Designing a minibinder against FlgN

The target is the flagella synthesis protein FlgN from Enterobacteriaceae.

Target sequence: MKNLNDILVRMQTLLTELEAVLTEEIKQLSRLQINPVSLQVVSDNKSRLLSAINFYDRQRKEEERISYVKAPYIKEHALATLWDKITRSVKHANELNQKSFRLFEIHMHKINELKKVLNQPGITLALYNENGQTNSKNSGNNYNISI

Starting binder sequence: MSRLSEEDRDELEAIAELLEDFLEIMSILGDDDDDDDDEEAVRKGRRMLRIARRILRDDDDDDDD

Computed backbone of the complex, before any changes:
């Protein structure tokens, strides 16, 4: 019971950190100029947190087996309270993850449309700026995103 | 025949890594009240990841679809 409480506290902390990292991801994907280095840092942090969450979730299941208890731990008020917080954090993390996914769709569509234009014979590209291949991105960076 | 700018390529690589993370989050943290919508999101994510990897691979060669 005491060990299970410690595991749940650690899981709650890690999930709170994951929510913060996912919020930062959304912020980075919504900026006027996307910084790929900042996105790589976000990805590294997410991978670290997910590995830790998975580790403690496995420990939690083992303690359930040893102590003959099961989530949502209705008979143990302190554990049930922690589990409710964990469940709310998981739900919020999934919502943030879905929001990031919609931003991914927008950026993928932008890049795919740019690839189509660059592949056309030069009629539609007569107005592009040779010096500004990187300047072909407008100040918005996320063109016509409707989030 | 055509090339992504260095910045567009870097962005696409970062997005591909984030798509991998998206799929991992769905695998580890999938919600019980999820239904066909979550399965569709996973399918779309996998397809987008394949597209991103194809664009990155083809950027070294001419794309002759």
């Amino acid at each position: 019971m005491k060990n299970l409480n410690d595991i749940l506290v650690r899981m709650q902390t890690l999930l709170t950190e994951l929510e913060a990292v996912l919020t930062e991801e959304i912020k980075q994907l919504s900026r006027l100029q996307i910084n790929p280095v900042s996105l790589q840092v976000v990805s590294d942090n997410k991978s670290r947190l997910l590995s830790a969450i998975n580790f403690y979730d496995r420990q939690r299941k083992e303690e359930e087996r040893i102590s003959y208890v099961k989530a949502p731990y209705i008979k143990e008020h302190a554990l049930a309270t922690l589990w409710d917080k964990i469940t709310r954090s998981v739900k919020h993390a999934n919502e943030l993850n879905q929001k990031s996914f919609r931003l991914f769709e927008i950026h993928m569509h932008k890049i795919n449309e740019l690839k189509k234009v660059l592949n056309q014979p030069g009629i539609t590209l007569a107005l592009y700026n040779e010096n500004g291949q990187t300047n072909s991105k407008n100040s918005g960076n996320n063109y016509n995103i409707s989030i | 025949m055509s090339r992504l700018s260095e910045e567009d390529r870097d962005e696409l690589e970062a997005i591909a890594e984030l798509l991998e993370d998206f799929l991992e989050i769905m695998s580890i943290l999938g919600d019980d009240d999820d239904d066909d919508d979550d399965e569709e999101a996973v399918r779309k994510g996998r397809r987008m990841l394949r597209i991103a990897r194809r664009i990155l691979r083809d950027d070294d060669d001419d794309d002759d679809d």

Nothing here was measured in a lab: the structures and outcomes are all computed predictions.

With isoleucine in place of Asp8, asparagine in place of Asp33 and serine in place of Asp63 in the binder, is binding tightened or loosened? Greatly loosened, by the look of the prediction. In the starting design, Asp8 only grazes the target's Ile111 and Leu114, and the other two make no steady contact. The variant cannot be placed with confidence, a result those sparse contacts don't explain. The start remains the running best.

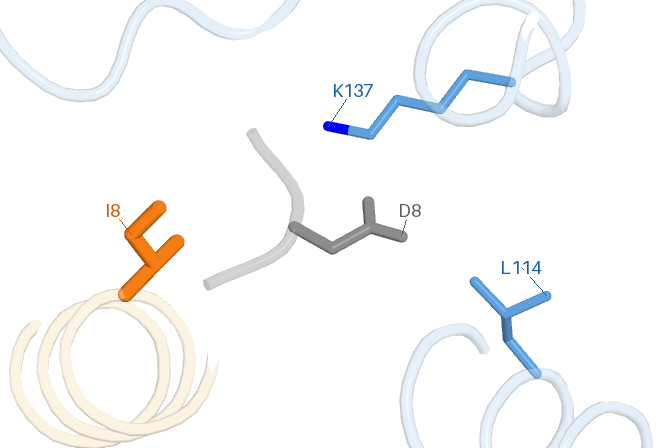
Isoleucine in place of Asp8, laid onto the earlier pose near the target's Leu114 and Lys137, with the old side chain gray, the new one orange and target residues blue. In every panel, a dashed line is a polar contact in that particular model; the text goes by what most predictions agree on, which may be fewer bonds.

Should a design with valine in place of Ala14, glutamine in place of Asp21 and threonine in place of Ile51 count as a gain in binding? Yes, a large predicted gain. On the binder's first helix, Val14 brings more hydrocarbon to the same target residues, Pro36 and Leu39. Gln21 gives up a salt bridge to the target's Lys46 and a hydrogen bond to Ser47, but hydrogen-bonds to Ser43 and Lys46 and reaches Leu50. On the second helix, Thr51 still rests on the target's Met108. Fuller packing may help, though no single substitution can be credited. All three carry forward in the new running best.

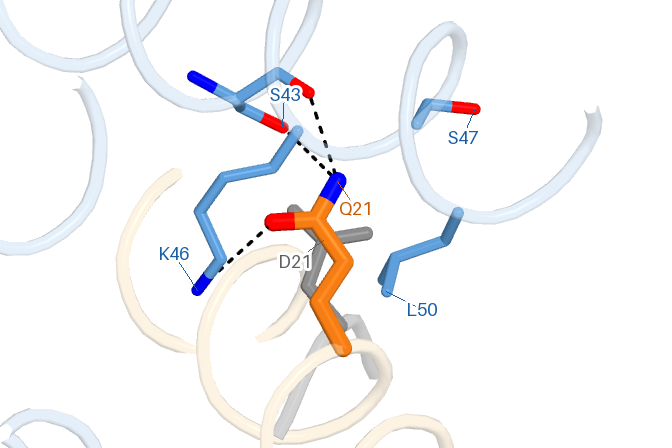
Glutamine in place of Asp21, with the target's Ser43, Lys46, Ser47 and Leu50.

What do lysine in place of Leu4 and phenylalanine in place of Leu29 do to binding? They are predicted to impair it severely. Leu29 sits against the target's Leu15 and Val90, with a backbone hydrogen bond to Asn94. Phe29 loses that bond but adds the target's Leu18 and Ile53. In the binder's opening loop, Lys4 loses leucine's faint contact with the target's Leu118, and neighboring Ser2 lets go of it too. Either site could be responsible.

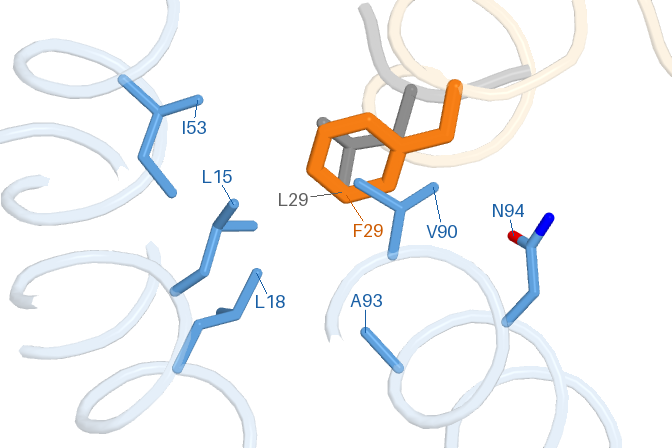
Phenylalanine in place of Leu29, with the target's Leu15, Leu18, Ile53, Val90, Ala93 and Asn94.

Could proline in place of Leu4, isoleucine in place of Leu12 and alanine in place of Glu17 cost the binder some grip? Yes, the modelled grip loosens. Ile12, branched closer to the backbone, keeps the target's Ile111 but misses Met108. Ala17 cannot make glutamate's hydrogen bonds to the target's Gln40 and Ser43. The opening loop again comes away from the target's Leu118, suggesting that Leu4 helps position it.

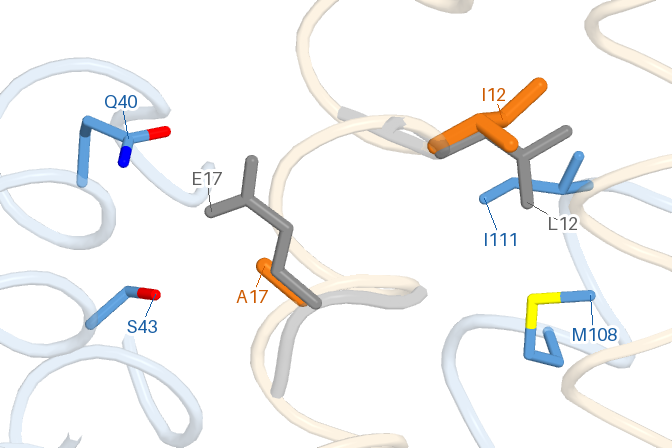
Isoleucine in place of Leu12 and alanine in place of Glu17, with the target's Gln40, Ser43, Met108 and Ile111.

Do tyrosine in place of Glu17 and histidine in place of Leu29 tighten or loosen binding? They loosen it sharply, according to the prediction. Tyr17 merely brushes the target's Gln40 and Ser43, where glutamate made hydrogen bonds. His29 lies against the target's Asn94 but leaves Leu15 and Val90, plausibly because a polar ring suits that greasy patch poorly.

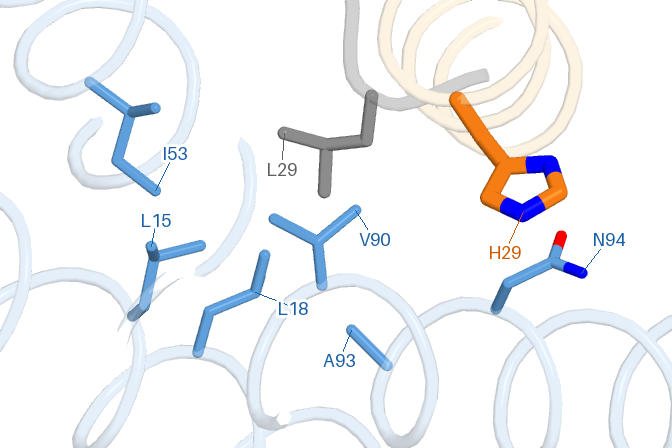
Histidine in place of Leu29, with the target's Leu15, Leu18, Ile53, Val90, Ala93 and Asn94.

Is a design with leucine in place of Glu11 and lysine in place of Leu19 a stronger binder? No, it is predicted to be far weaker. Glu11 had rested on the target's Ile34, and Leu19 on its Phe104. No reliable pose emerges, so the new contacts are unknown. Putting a charge against that aromatic surface is a likely problem, though Leu11 may contribute.

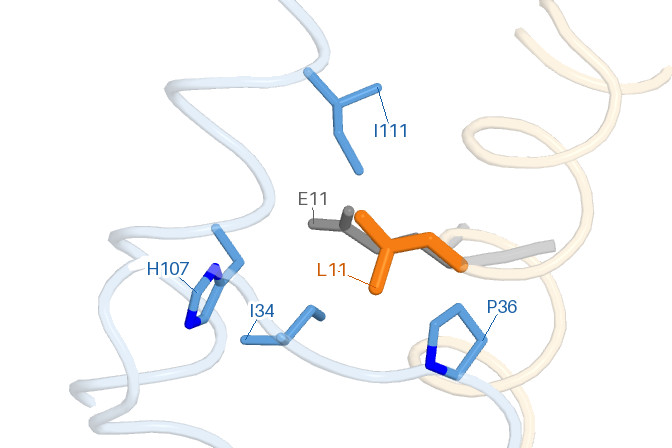
Leucine in place of Glu11, laid onto the earlier pose near the target's Ile34, Pro36, His107 and Ile111.

How do tyrosine in place of Glu17 and alanine in place of Gly45 affect binding? They impair it in the model. Ala45, on the second helix, adds a methyl group against the target's Phe101, which glycine hardly reached. Tyr17 leans on the target's Gln40 without glutamate's hydrogen bonds. Both designs with Tyr17 fare worse, which casts suspicion on the bulky ring, but neither tests it alone.

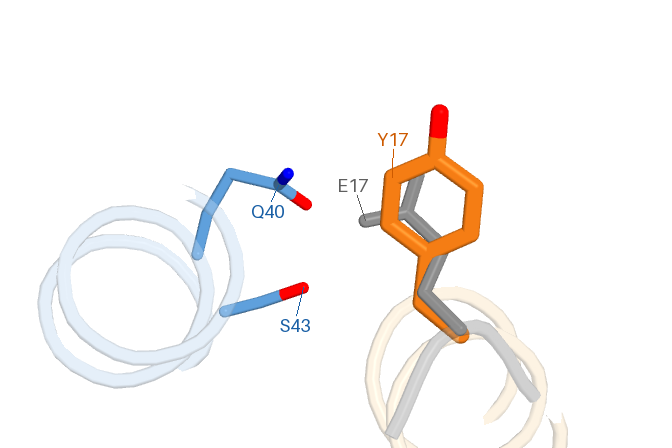
Tyrosine in place of Glu17, with the target's Gln40 and Ser43.

Could glutamate in place of Val14, lysine in place of Glu17 and arginine in place of Met48 weaken the binder's hold? Yes, the predicted hold is much weaker. Glu14 leaves the target's Pro36 and Leu39, and Lys17 finds no steady partner. Arg48 forms a salt bridge with the target's Glu105 and keeps Phe101, but loses Phe104. The whole binder shifts, and the new ion pair seems a poor trade for the nonpolar packing.

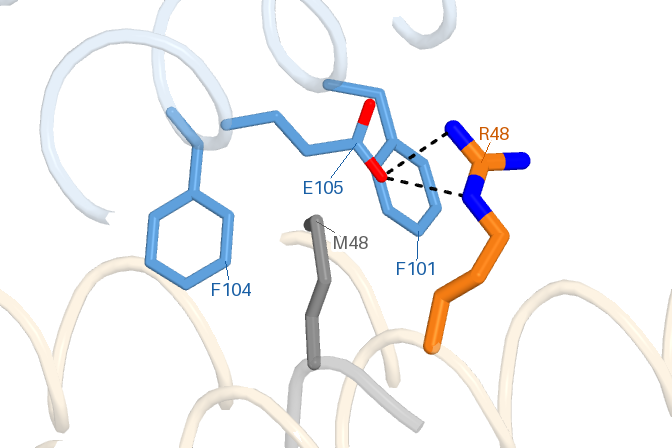
Arginine in place of Met48, with the target's Phe101, Phe104 and Glu105.

With glycine in place of Leu18 and methionine in place of Ala41, is binding tighter or looser? Tighter, the prediction suggests. Gly18 gives up leucine's packing on the target's Leu39, Ser43 and Phe104, while the longer Met41 keeps the target's Phe101 and extends to Gln98. The binder's Ile15 now meets the target's Phe104, and its Leu19 meets Phe101. Glycine usually destabilizes a helix, but here removing bulk may let its neighbors settle in. The substitutions, whose effects cannot be separated, both join the running best.

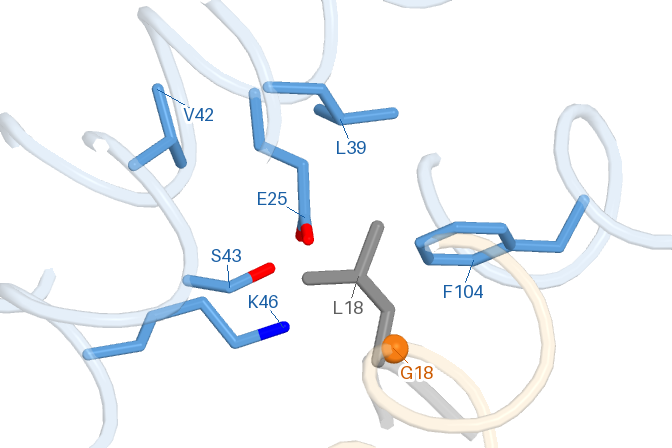
Glycine in place of Leu18, with the target's Glu25, Leu39, Val42, Ser43, Lys46 and Phe104.

Do glutamine in place of Glu7 and leucine in place of Ile28 amount to a gain in binding? No, the predicted effect is neutral. Glu7 had no steady partner, whereas Gln7 hydrogen-bonds to the backbone of the target's Ile34 and touches Pro36. Leu28 settles on the target's Ile53 and Asn54, where isoleucine only skimmed Leu50 and Asn54. The added contacts bring no evident benefit, and neither substitution is kept.

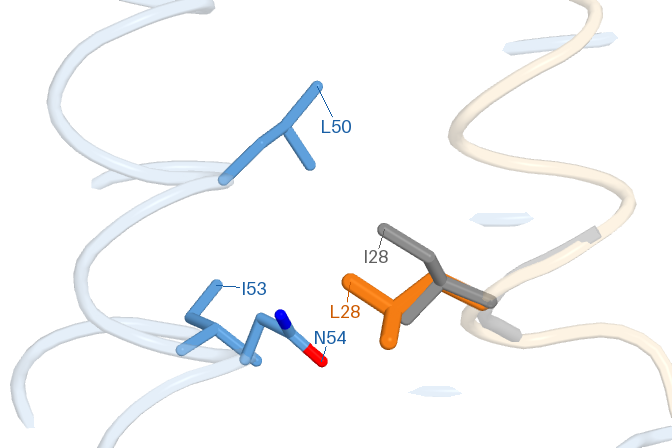
Leucine in place of Ile28, with the old binder laid onto the new pose near the target's Leu50, Ile53 and Asn54.

What happens to binding with glutamate in place of Asp8 and arginine in place of Gln21? It is expected to stay about the same. The longer Glu8 reaches the target's Leu114 more fully. Arg21 lies along the target's Ser43, Lys46 and Ser47 without glutamine's hydrogen bonds, which suggests that those bonds are replaceable. The running best stands.

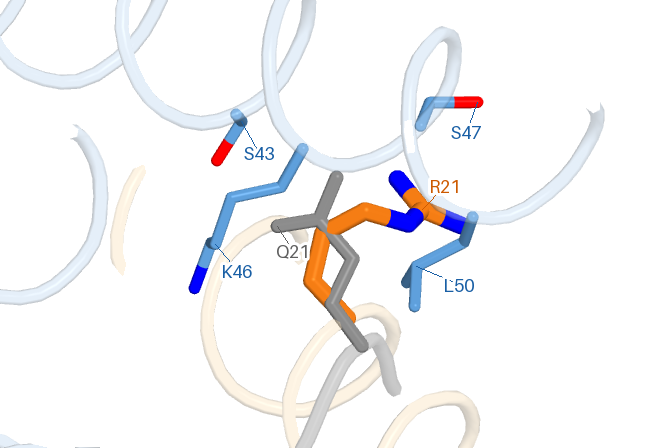
Arginine in place of Gln21, with the target's Ser43, Lys46, Ser47 and Leu50.

Might valine in place of Leu19, serine in place of Lys44 and phenylalanine in place of Ala52 cost some grip? Yes, the computed grip loosens drastically, leaving no dependable pose. Leu19 had covered the target's Phe101 and Phe104, Lys44 had lain on Phe101 and paired with Glu105, and Ala52 had sat against Met108. The two shorter side chains may fall short of their partners, while the large ring may crowd its own.

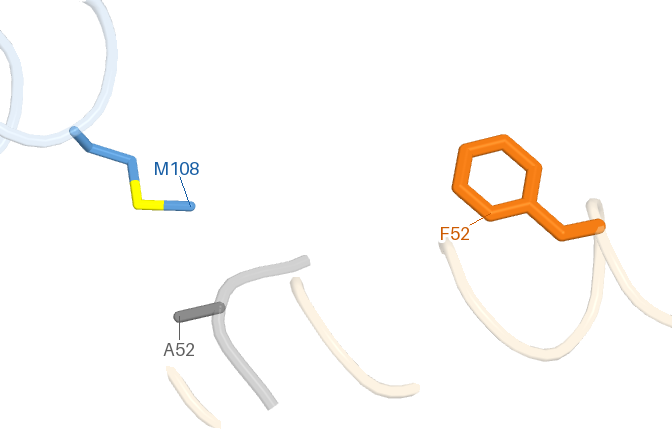
Phenylalanine in place of Ala52, laid onto the earlier pose near the target's Met108.

With threonine in place of Ile15, glutamine in place of Leu29 and isoleucine in place of Thr51, does binding tighten or loosen? It loosens greatly in the model, which cannot settle on a placement. Ile15 had nestled among the target's Phe104, His107 and Met108, and Leu29 against Leu15 and Val90. Making both sites polar probably matters more than Ile51, which restores the starting residue beside the target's Met108.

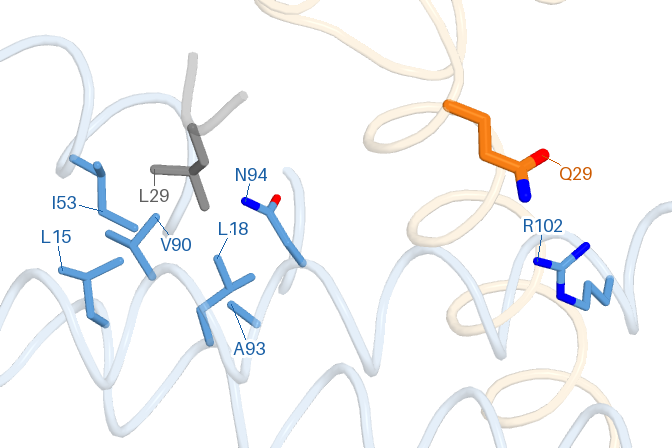
Glutamine in place of Leu29, laid onto the earlier pose near target residues including Leu15, Val90 and Asn94.

Should phenylalanine in place of Leu29 with isoleucine in place of Thr51 be considered a gain? No, predicted binding is essentially level, and neither is adopted. Phe29 loses the backbone bond to the target's Asn94, but keeps Leu15 and Val90 and adds Leu18 and Ala93. Ile51 touches the target's Met108, as threonine did. The patch can evidently hold a nonpolar ring, which points to Lys4 in the earlier Phe29 design, although other binder residues have changed since.

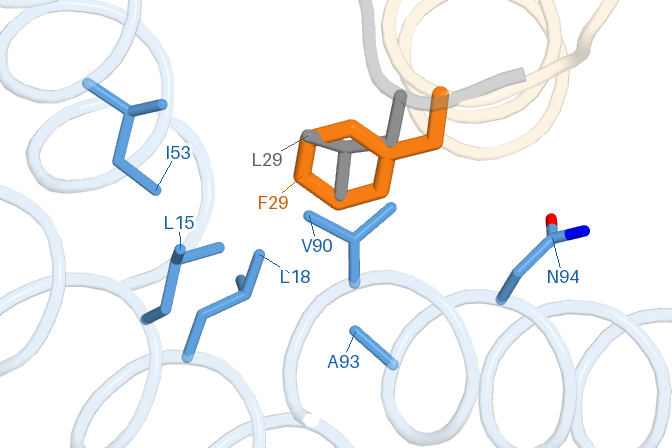
Phenylalanine in place of Leu29, with the target's Leu15, Leu18, Ile53, Val90, Ala93 and Asn94.

What do histidine in place of Met26 and asparagine in place of Leu29 do to binding? They impair it badly in the prediction, and no trustworthy pose remains. Met26 had only light contact with the target's Asn97 and Gln98. Asn29 is the likelier cause, since it offers an amide where leucine covered the target's Leu15 and Val90, and the histidine and glutamine designs at this position also fared poorly.

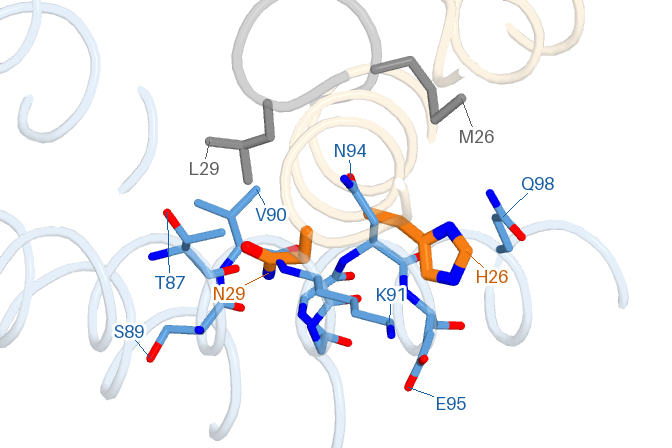
Asparagine in place of Leu29 and histidine in place of Met26, laid onto the earlier pose near target residues including Val90, Asn94 and Gln98.

Could tyrosine in place of Phe22, isoleucine in place of Met48 and isoleucine in place of Thr51 loosen the grip? Yes, severely, with no convincing pose predicted. Phe22 had packed against the target's Asn97 and Phe101, and Met48 had spanned Phe101, Glu105 and Met108. Ile51, beside the target's Met108, was tolerated in another design, so the added hydroxyl at 22 or the shorter, branched chain at 48 is more suspect.

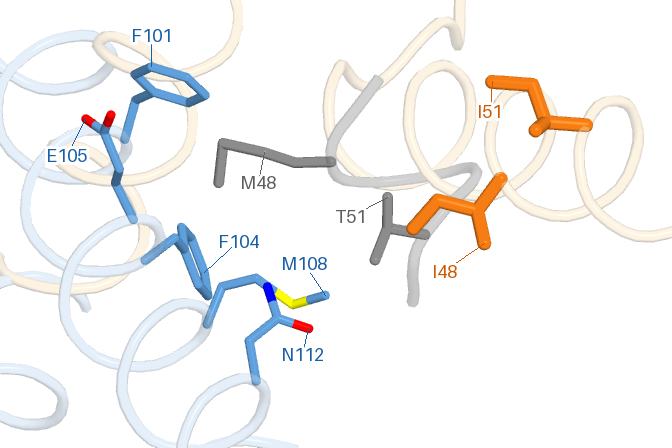
Isoleucine in place of both Met48 and Thr51, laid onto the earlier pose near the target's Phe101, Phe104, Glu105, Met108 and Asn112.

Is binding tightened or loosened by phenylalanine in place of Glu24 and serine in place of Asp38? Seemingly neither, going by the prediction. Phe24 keeps glutamate's contact with the target's Leu50 and adds Asn54, while Ser38 drops a hydrogen bond to the target's Gln98. The changes may cancel, or both may matter little. The running best is unchanged.

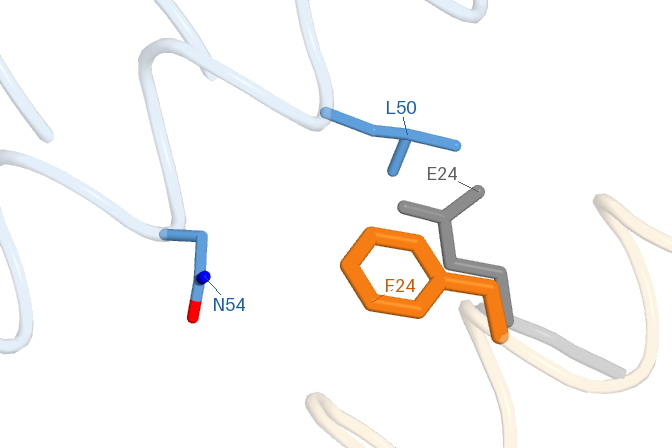
Phenylalanine in place of Glu24, with the target's Leu50 and Asn54.

Does a design with methionine in place of Leu12 and leucine in place of Glu24 gain binding? No, it is computed to be neutral and is set aside. Flexible, nonpolar Met12 covers the target's Met108 and Ile111 as leucine did. Leu24 meets the target's Leu50 as glutamate did, so that contact appears indifferent to charge.

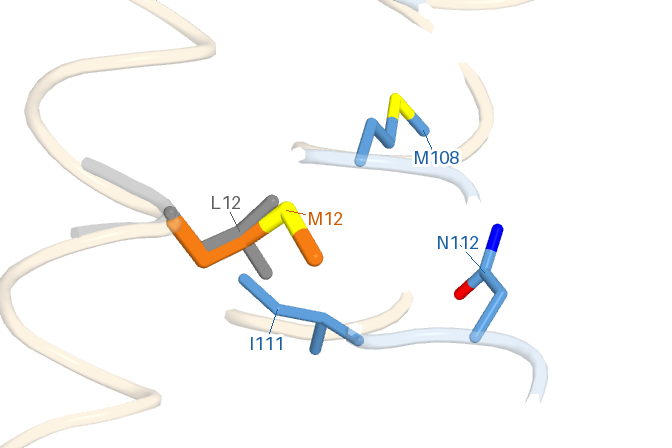
Methionine in place of Leu12, with the target's Met108, Ile111 and Asn112.

How does binding respond to leucine in place of Glu17 and leucine in place of Ile28? It is predicted to be roughly unchanged. Leu17 stays against the target's Ser43, losing the hydrogen bond to Gln40 but also removing a negative charge near Asp44. Leu28 again reaches the target's Ile53 and Asn54. Glutamate's hydrogen bond thus seems dispensable here, and neither substitution is carried forward.

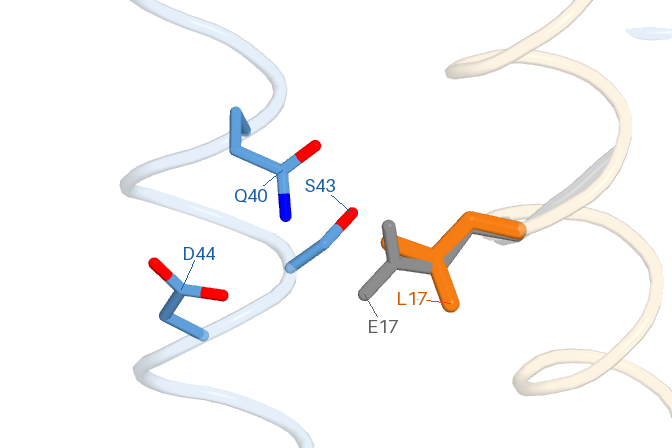
Leucine in place of Glu17, with the target's Gln40, Ser43 and Asp44.

The best design overall differs from the start by Val14, Gly18, Gln21, Met41 and Thr51. It has a confidently modelled interface and far better predicted binding.

Its sequence is: MSRLSEEDRDELEVIAEGLEQFLEIMSILGDDDDDDDDEEMVRKGRRMLRTARRILRDDDDDDDD

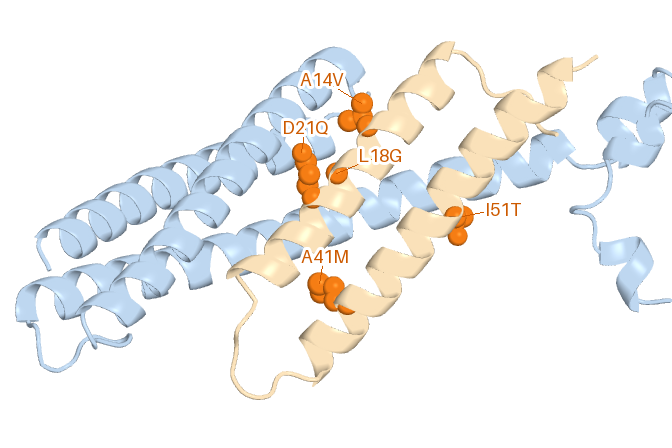
The final complex, with the target pale blue, the binder pale orange and the side chains that differ from the start as orange spheres.

The predictions favor a binder that covers the target's Phe101, Phe104, Met108 and Ile111 with well-fitted nonpolar side chains: leucine or methionine at 12, Ile15, Leu19, Phe22, Met41 and Met48, with Lys44 alongside pairing with the target's Glu105. Along the first helix, they favor valine at 14 against the target's Pro36 and Leu39, room at 18, and a long polar side chain at 21 near Ser43 and Lys46. Position 29 suits leucine or phenylalanine against the target's Leu15 and Val90. Binder positions 24, 28 and 51 allow some latitude.

Since the substitutions came in groups, the cautions are inferences too. The predictions disfavor polar or charged residues at 14, 15, 19 and 29, arginine or isoleucine at 48, tyrosine at 17 or 22, a large ring at 52, and lysine or proline in place of Leu4. Extra contacts at the margins bring little predicted benefit, so preserving the nonpolar fit comes first.